# Swapping antibody residues against a Cafeteria roenbergensis bromodomain

The surface this antibody covers is a patch of helices and loops on a bromodomain-containing protein from Cafeteria roenbergensis. It mixes aromatic rings with acidic side chains and smaller nonpolar ones. The binder is an Fv, the paired variable domains of a heavy and a light chain.

The target sequence: MSGDAAAAMLRLRLLQYLARIRRDDCYGLLNDEVNPEEVPGYADVIKQPMAWETMHKKILANEYDSIGAFEADFRLTCDNAMTFNAADTPWHEVATALLKAHGGLRKDSG

The starting design: VH: EVQLQQSGADLVKPGASVKLSCTASGFDFTRLGIHWVKQRPEQGLEWIGRIYPTFDLIKYDPKFQGKATITTDTSSNTAYLQLSSLTSEDTAVYYCASWSLNKIDNFNYWGQGTSVTVSS VL: DIQMTQSPASLSASVGETVTITCRASGNIRNYLAWYQQKQGKSPQLLVYSASNLADGVPSRFSGSGSGTQYSLKINSLQPEDFGSYYCQHSYSYPHTFGGGTKLEIK

Predicted structure:
Amino acid sequence: MSGDAAAAMLRLRLLQYLARIRRDDCYGLLNDEVNPEEVPGYADVIKQPMAWETMHKKILANEYDSIGAFEADFRLTCDNAMTFNAADTPWHEVATALLKAHGGLRKDSG
Amino acid sequence: EVQLQQSGADLVKPGASVKLSCTASGFDFTRLGIHWVKQRPEQGLEWIGRIYPTFDLIKYDPKFQGKATITTDTSSNTAYLQLSSLTSEDTAVYYCASWSLNKIDNFNYWGQGTSVTVSS
Amino acid sequence: DIQMTQSPASLSASVGETVTITCRASGNIRNYLAWYQQKQGKSPQLLVYSASNLADGVPSRFSGSGSGTQYSLKINSLQPEDFGSYYCQHSYSYPHTFGGGTKLEIK
Repeated sequence: MSGDAAAAMLRLRLLQYLARIRRDDCYGLLNDEVNPEEVPGYADVIKQPMAWETMHKKILANEYDSIGAFEADFRLTCDNAMTFNAADTPWHEVATALLKAHGGLRKDSG
Repeated sequence: EVQLQQSGADLVKPGASVKLSCTASGFDFTRLGIHWVKQRPEQGLEWIGRIYPTFDLIKYDPKFQGKATITTDTSSNTAYLQLSSLTSEDTAVYYCASWSLNKIDNFNYWGQGTSVTVSS
Repeated sequence: DIQMTQSPASLSASVGETVTITCRASGNIRNYLAWYQQKQGKSPQLLVYSASNLADGVPSRFSGSGSGTQYSLKINSLQPEDFGSYYCQHSYSYPHTFGGGTKLEIK
């Protein structure tokens, strides 16, 4: 398989994974990066912001060279939400559930 | 648009249990958060709890743990509220409600309410 | 648990008057606050979400404001259909508690 064909297949597979994640986050709680101007103190706690829309743009720009790189951003998105938000909030709850449901993405891909 | 249809009124005896239903249409039920709200006669609204069917995530107000049990039947697009060990304090109208899609801070969709009367 | 203290509990006013209803949260709820109207015998209906956004179809004489722990609902130029009960609710954390309600009656 050529390098271009392999990259195209990776991009398609990542789009499919992201679509499933976004469908399960049906209220879009983690869809957009937090605006630090609207949420004081966020940037002091979260050093590497991430969100589904940011990951979508990275897929389209071919910034992922592996499933593992994509899964790292998925995990980062959920970990940020669990770090910043208290356990009794919707963001923490959904992040926990998404990690449990989707935490093994790369084991099927090699 | 989401529509929520609730079961009819119940008259029940103290100590019994009742199971109320809320059937959703107009959206994929597995992606709806269904919330339950209690309103006693001439009283305000109390949030009981919520279920997200996608992950079977259930949250209760601590005041209702042990009293209320929320379940779903995905094949019938129906959420249930079961109330146990009924007393006169459980006499109320019970609403189901759901947020607007992609907006977590508002109940834009409400059922019509189910009246439960507990009497000896 | 965050508690919502709503005031006044009841309010009498005439058609054409302007009224304000307030809610105080026991902790910062970061504008995750909704206002509902409930007419006698009916389900509650959403008026305002995210503290200040009008729900679809709500007349512009309604407005919400506030931030942090202090929030208000203002109704300008009351109409006959505005009489009923009003509730605030936060959705910032669990449980999603309601204020105690305000019954708005015709004077």

Residues are numbered sequentially along each chain, without an antibody numbering scheme. Binder residues are called heavy or light, and all others belong to the target. At the start, the heavy chain's binding loops, or CDRs, gather around target Y27 and reach the helix bearing E93, while the light chain covers the stretch from D88 to E93.

A script picks each swap and applies it to the baseline, the best design so far. Nothing here is measured: the structures are computed, and every effect on binding reflects how a structure prediction model rates the interface.

## Light Y94K

Light Y94, in CDR-L3, lies against target D88, T89, P90 and E93. It hydrogen bonds to E93 and, backbone to backbone, to D88. What does lysine do here?

By the model, this candidate is far less likely to bind. No reliable pose emerges, so its contacts are unknown. Lysine could in principle pair with the nearby acids, but charge apparently cannot replace tyrosine's ring and hydroxyl.

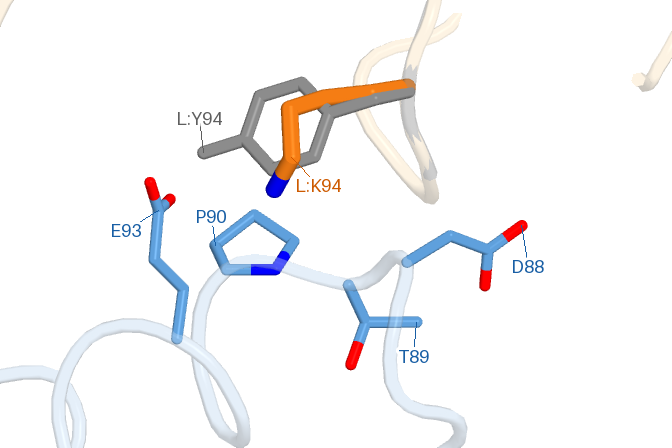
Light Y94K overlaid on the baseline pose, with the old side chain gray, the new one orange, and target D88, T89, P90 and E93 blue. The close-ups each come from a single predicted structure, whose polar contacts are dashed; the description keeps to bonds found in a majority of the models.

## Light Y94P

How does proline fare in place of the same tyrosine, with its hydrogen bonds to target D88 and E93?

Predicted affinity decreases sharply, and the model cannot place the binder with confidence. Proline has no backbone NH and restricts the loop's shape, so it may disturb the pairing with D88 as well as giving up the tyrosine's contacts.

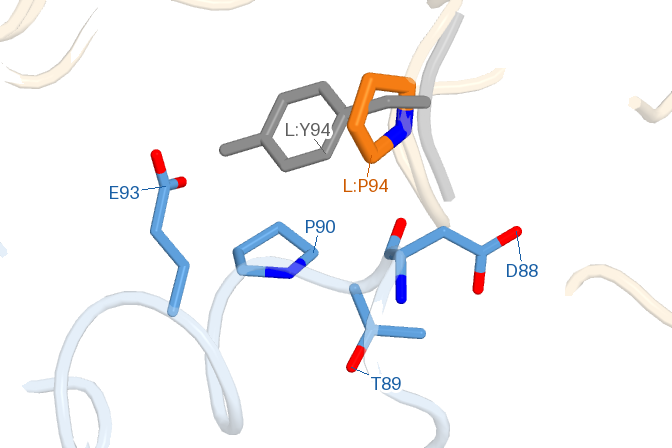
Light Y94P overlaid on the baseline pose, beside target D88, T89, P90 and E93.

## Light S93T

One position earlier, light S93 rests against target D88. What happens when threonine adds a methyl group?

The modelled interaction gets weaker. Threonine still meets D88, while elsewhere heavy R31 stops packing against target R23. A branched side chain may shift the loop, though the local contacts offer no clear explanation.

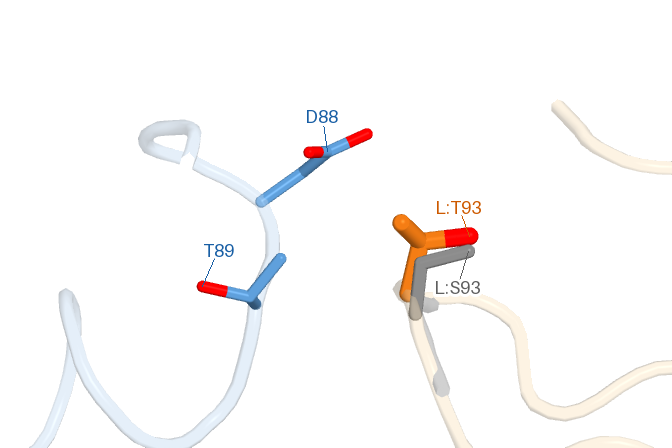
Light S93T with target D88 and T89.

## Heavy L101S

Heavy L101, in CDR-H3, only grazes target Y27. Does a small, polar serine change anything?

Predicted affinity stays about level, and the swap is not kept. Serine brushes Y27 just as lightly, which suggests that neither side chain contributes much to the interface.

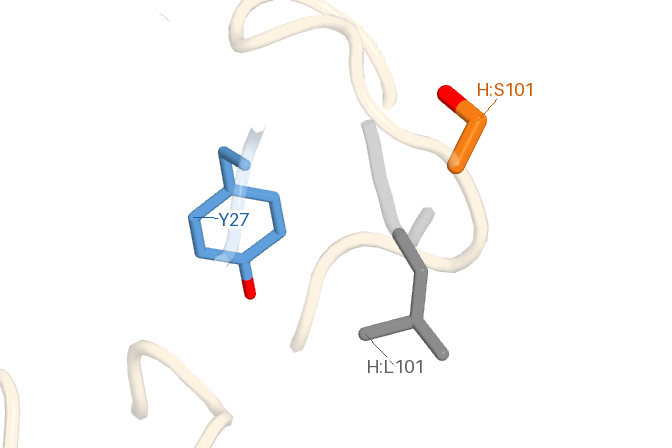
Heavy L101S with target Y27.

## Light Y94M

Methionine is long, flexible and nonpolar. What comes of putting it at light Y94, against target D88, T89, P90 and E93?

The swap is expected to reduce affinity greatly, and it yields no trustworthy pose. Taken with lysine and proline, this suggests that the site depends on tyrosine's flat ring, its hydrogen bond to E93, or both.

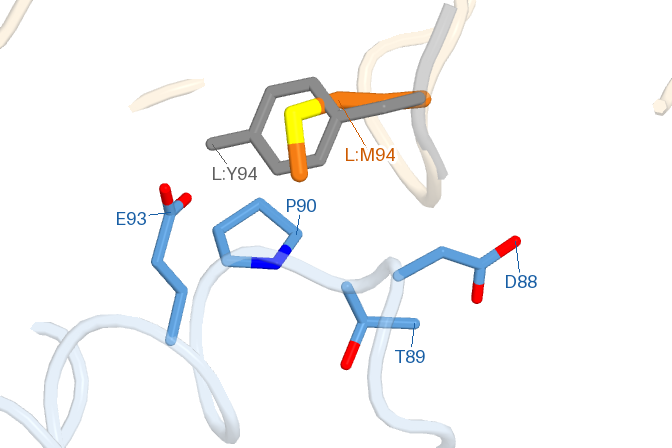
Light Y94M with target D88, T89, P90 and E93.

## Light Y92F

Light Y92, also in CDR-L3, leans on target W91. What if it becomes phenylalanine, the same ring without the hydroxyl?

Predicted affinity increases, and this candidate becomes the baseline. Light F92 keeps the contact with W91. The hydroxyl had no hydrogen bond to the target, so removing it may preserve the aromatic packing while sparing the cost of drawing a polar group out of water.

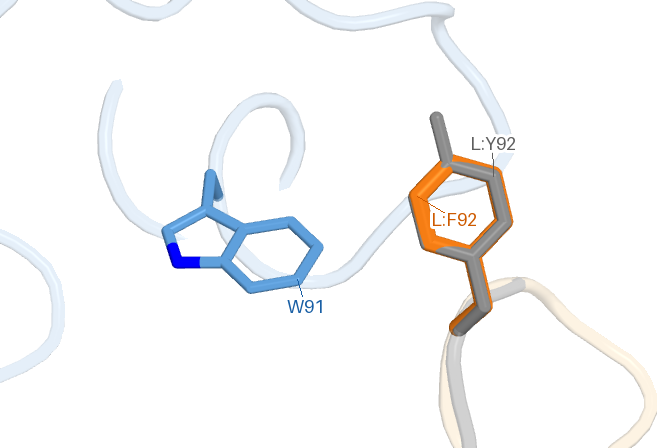
Light Y92F with target W91.

## Heavy R31Y

In the new baseline, heavy R31 of CDR-H1 touches target C26. How does the model respond when tyrosine replaces this charged side chain?

It finds the candidate about as likely to bind, so arginine stays. Tyrosine reaches target R23 as well as C26 and removes a positive charge near R23. The extra contact may be too peripheral to matter.

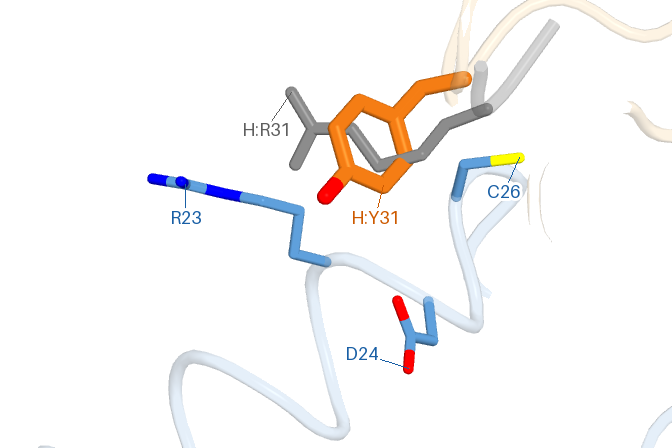
Heavy R31Y with target R23, D24 and C26.

## Heavy L57I

Heavy L57, in CDR-H2, sits against target E93. Does it matter if isoleucine moves the branch point closer to the backbone?

The modelled interaction is essentially unchanged, and leucine remains. Isoleucine also meets E93, probably because it supplies the same nonpolar volume.

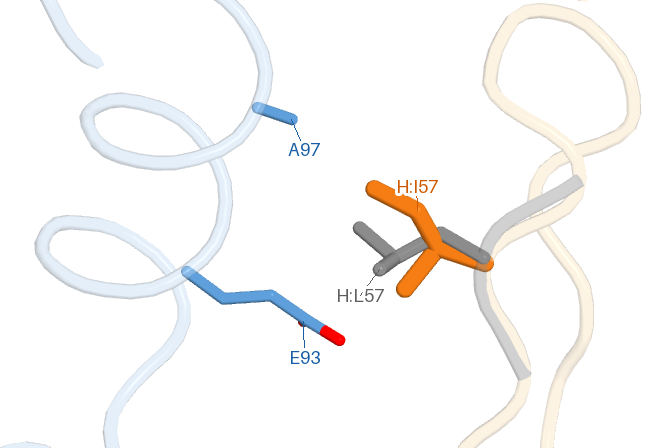
Heavy L57I with target E93 and A97.

## Light S93F

What does a large phenylalanine ring do at light S93, where serine touches target D88?

This candidate is inferior by the score. The ring contacts target T89 instead of D88, and heavy R31 gains a hydrogen bond to the backbone of target R23. These gains apparently do not make up for serine's fit beside D88.

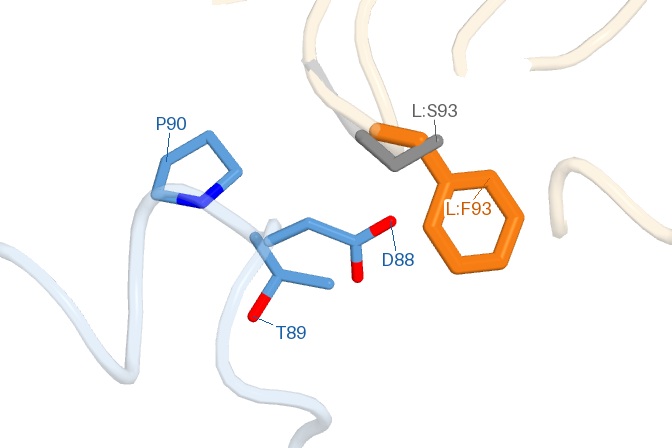
Light S93F with target D88, T89 and P90.

## Heavy F27W

Heavy F27 lies in CDR-H1 and has no lasting contact with the target. Does the larger tryptophan make a difference?

Predicted affinity holds roughly steady, and the baseline stands. Tryptophan makes no consistent contact either, so this position probably has more to do with supporting the loop than with recognizing the target.

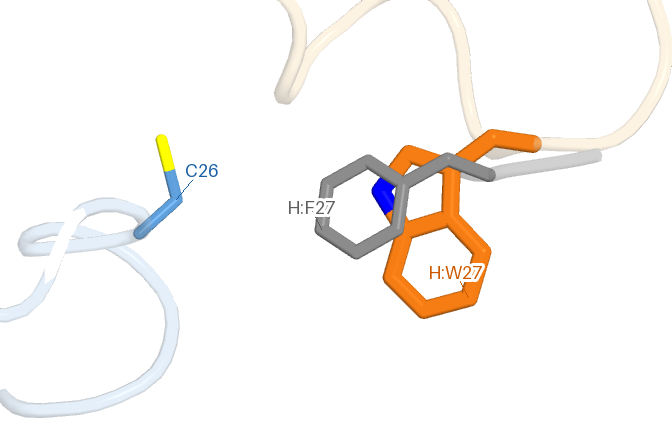
Heavy F27W with target C26.

## Heavy F55I

Heavy F55, in CDR-H2, spans target D24, A97 and L98. What follows when its ring gives way to the smaller isoleucine?

The swap is expected to enhance affinity, and it joins light Y92F in the baseline. Isoleucine touches only D24, while heavy Y52 gains a contact with target C26 and heavy R31 loses its own. The smaller side chain may let CDR-H2 settle more comfortably, but the contacts alone do not explain the gain.

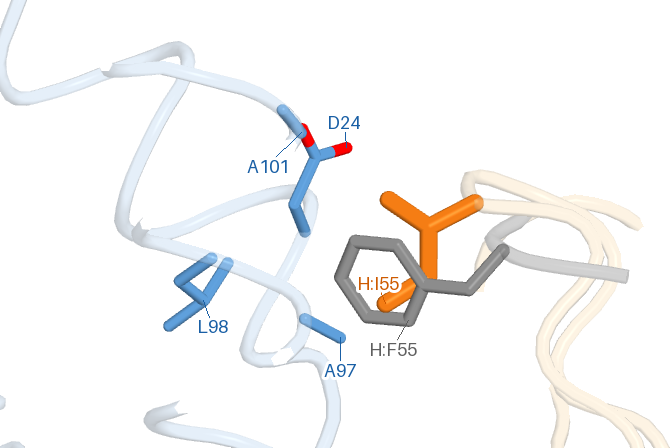
Heavy F55I with target D24, A97, L98 and A101.

## Light Y32G

Light Y32 presses on target W91 from CDR-L1. What is the effect of glycine, which has no side chain?

The model rates this candidate less likely to bind. Glycine makes no stable contact with the target, and the likely cost is the loss of part of the aromatic cover around W91.

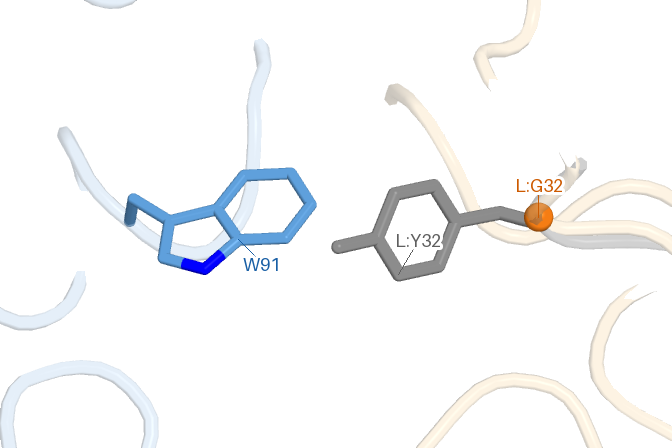
Light Y32G with target W91.

## Heavy K103P

Heavy K103, in CDR-H3, makes only glancing contact with target Y27. How does proline do in its place?

Predicted affinity decreases. Proline has no steady hold on the target, although heavy L101 now settles against Y27. Since lysine touched so little, the cause may be a change in the shape or flexibility of the loop.

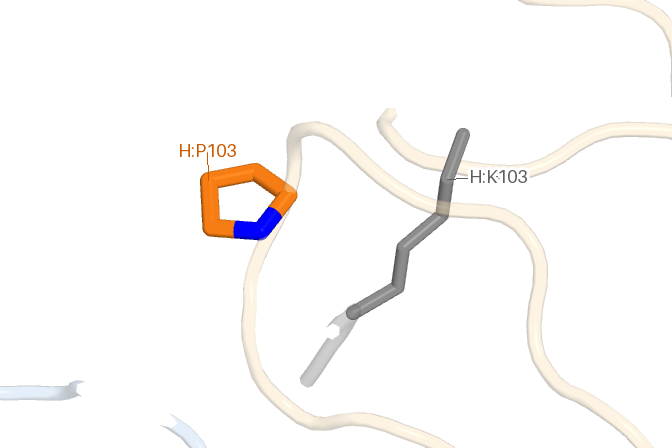
Heavy K103P with the earlier binder overlaid on the new pose and no target residue near enough to draw.

## Heavy G33F

Heavy G33, in CDR-H1, hydrogen bonds to target Y27 through its backbone. What happens when phenylalanine adds a ring here?

The modelled interaction gets much weaker, with no dependable pose to inspect. Glycine probably leaves the room that Y27 needs to approach the backbone, and a bulky ring would fill it.

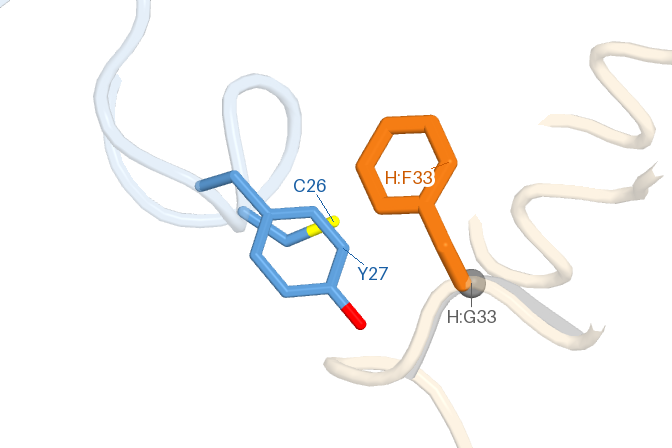
Heavy G33F overlaid on the baseline pose, beside target C26 and Y27.

## Heavy L57V

In the current baseline, heavy L57 touches both target E93 and A97. How does valine, one carbon smaller, compare?

It is far inferior by the score. Valine keeps E93 but misses A97. Heavy Y52 also loses target C26, while heavy I104 picks up target P90, hinting at a wider shift. Isoleucine was tolerated on an earlier baseline, so lost reach seems a likelier cause than branching, perhaps compounded by the smaller neighbor at heavy 55.

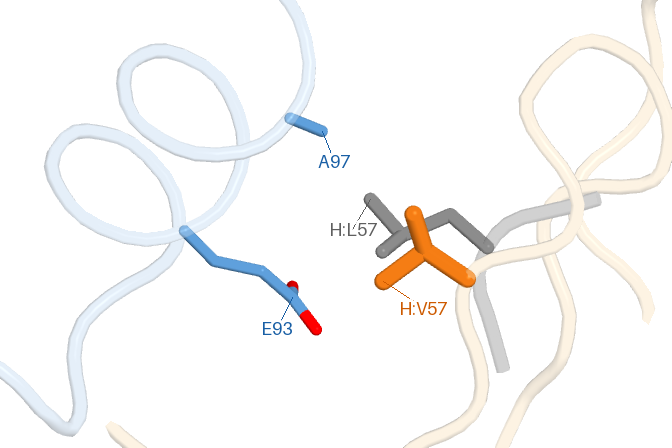
Heavy L57V with target E93 and A97.

## Light F92S

Light F92 holds its ring against target W91. What does serine do at this position?

Predicted affinity falls steeply. Serine only skims target T89, P90 and W91. Both tyrosine and phenylalanine offer the tryptophan a broad surface, which a small polar side chain presumably cannot match.

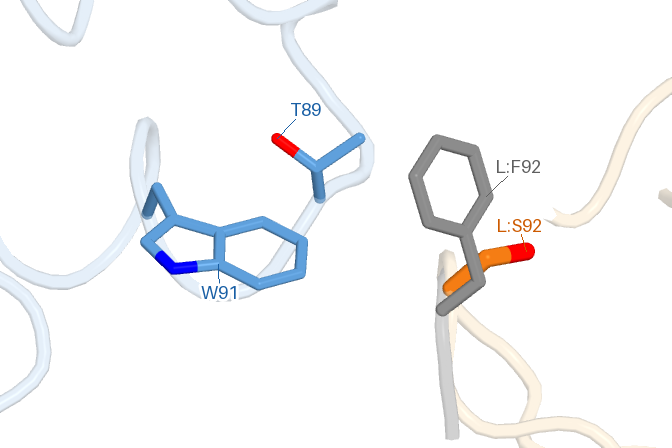
Light F92S with target T89 and W91.

## Light F92D

And if light F92, beside target W91, becomes a negatively charged aspartate?

The candidate is much less likely to bind, by the model, which settles on no convincing pose. As with serine, the ring is gone. The new charge may add a penalty on a surface that already carries target D88 and E93.

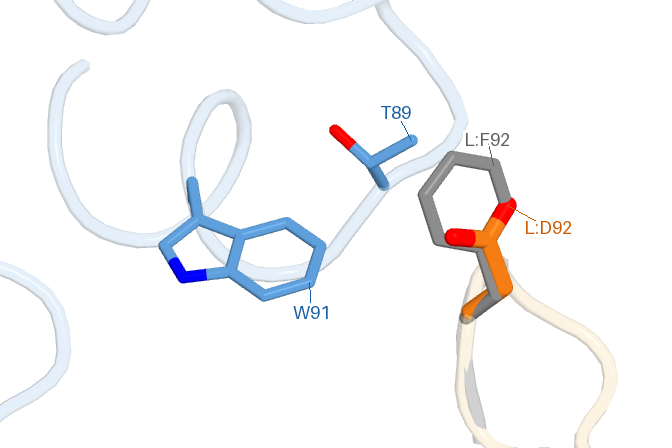
Light F92D overlaid on the baseline pose, beside target T89 and W91.

## Light S93G

Light S93 still rests on target D88. What comes of trimming it to glycine?

This swap is expected to reduce affinity. Glycine makes only faint contact with target D88, T89 and P90, and it may loosen the loop. Since threonine and phenylalanine also fall short, serine seems large enough to reach D88 yet small enough to sit there easily.

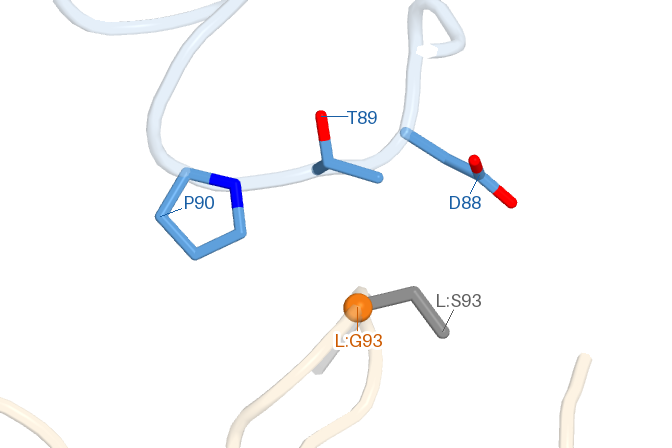
Light S93G with target D88, T89 and P90.

## Light Y92F and heavy F55I together

The best design overall carries light Y92F and heavy F55I. By the model, it is far more likely to bind than the starting design, and its interface is predicted with confidence.

Its sequence: VH: EVQLQQSGADLVKPGASVKLSCTASGFDFTRLGIHWVKQRPEQGLEWIGRIYPTIDLIKYDPKFQGKATITTDTSSNTAYLQLSSLTSEDTAVYYCASWSLNKIDNFNYWGQGTSVTVSS VL: DIQMTQSPASLSASVGETVTITCRASGNIRNYLAWYQQKQGKSPQLLVYSASNLADGVPSRFSGSGSGTQYSLKINSLQPEDFGSYYCQHSFSYPHTFGGGTKLEIK

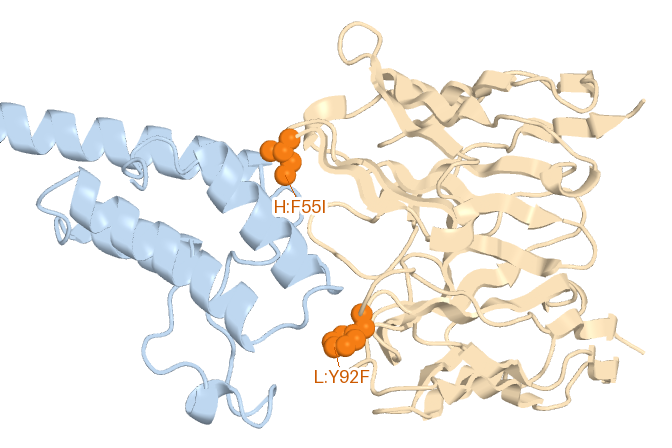
The whole complex, with the target pale blue, the binder pale orange, and the side chains of light Y92F and heavy F55I as orange spheres.

## What this target wants from a binder

The predictions favor a binder that encloses the target's aromatic residues W91 and Y27. Around W91, that means rings at light 32 and light 92, with phenylalanine preferred over tyrosine at the latter. At Y27, it means glycine at heavy 33, leaving the backbone open for a hydrogen bond. Heavy Y52, S98 and W99 also meet Y27, and heavy I104 touches W91, although no swap tests their importance.

Along the stretch from target D88 to A97, the model favors serine at light 93, tyrosine at light 94, and a nonpolar side chain of leucine's size at heavy 57. Beside target D24, it prefers isoleucine to phenylalanine at heavy 55. The salt bridge from heavy R50 to target E93 and the hydrogen bond from heavy T54 to target D24 complete the modelled interface, and both are untested.

The swaps tried at heavy 27, 31 and 101 make little predicted difference. What the predictions argue against is removing the rings around W91, replacing light Y94, resizing light S93, shortening heavy L57, crowding heavy G33, or putting proline at heavy 103.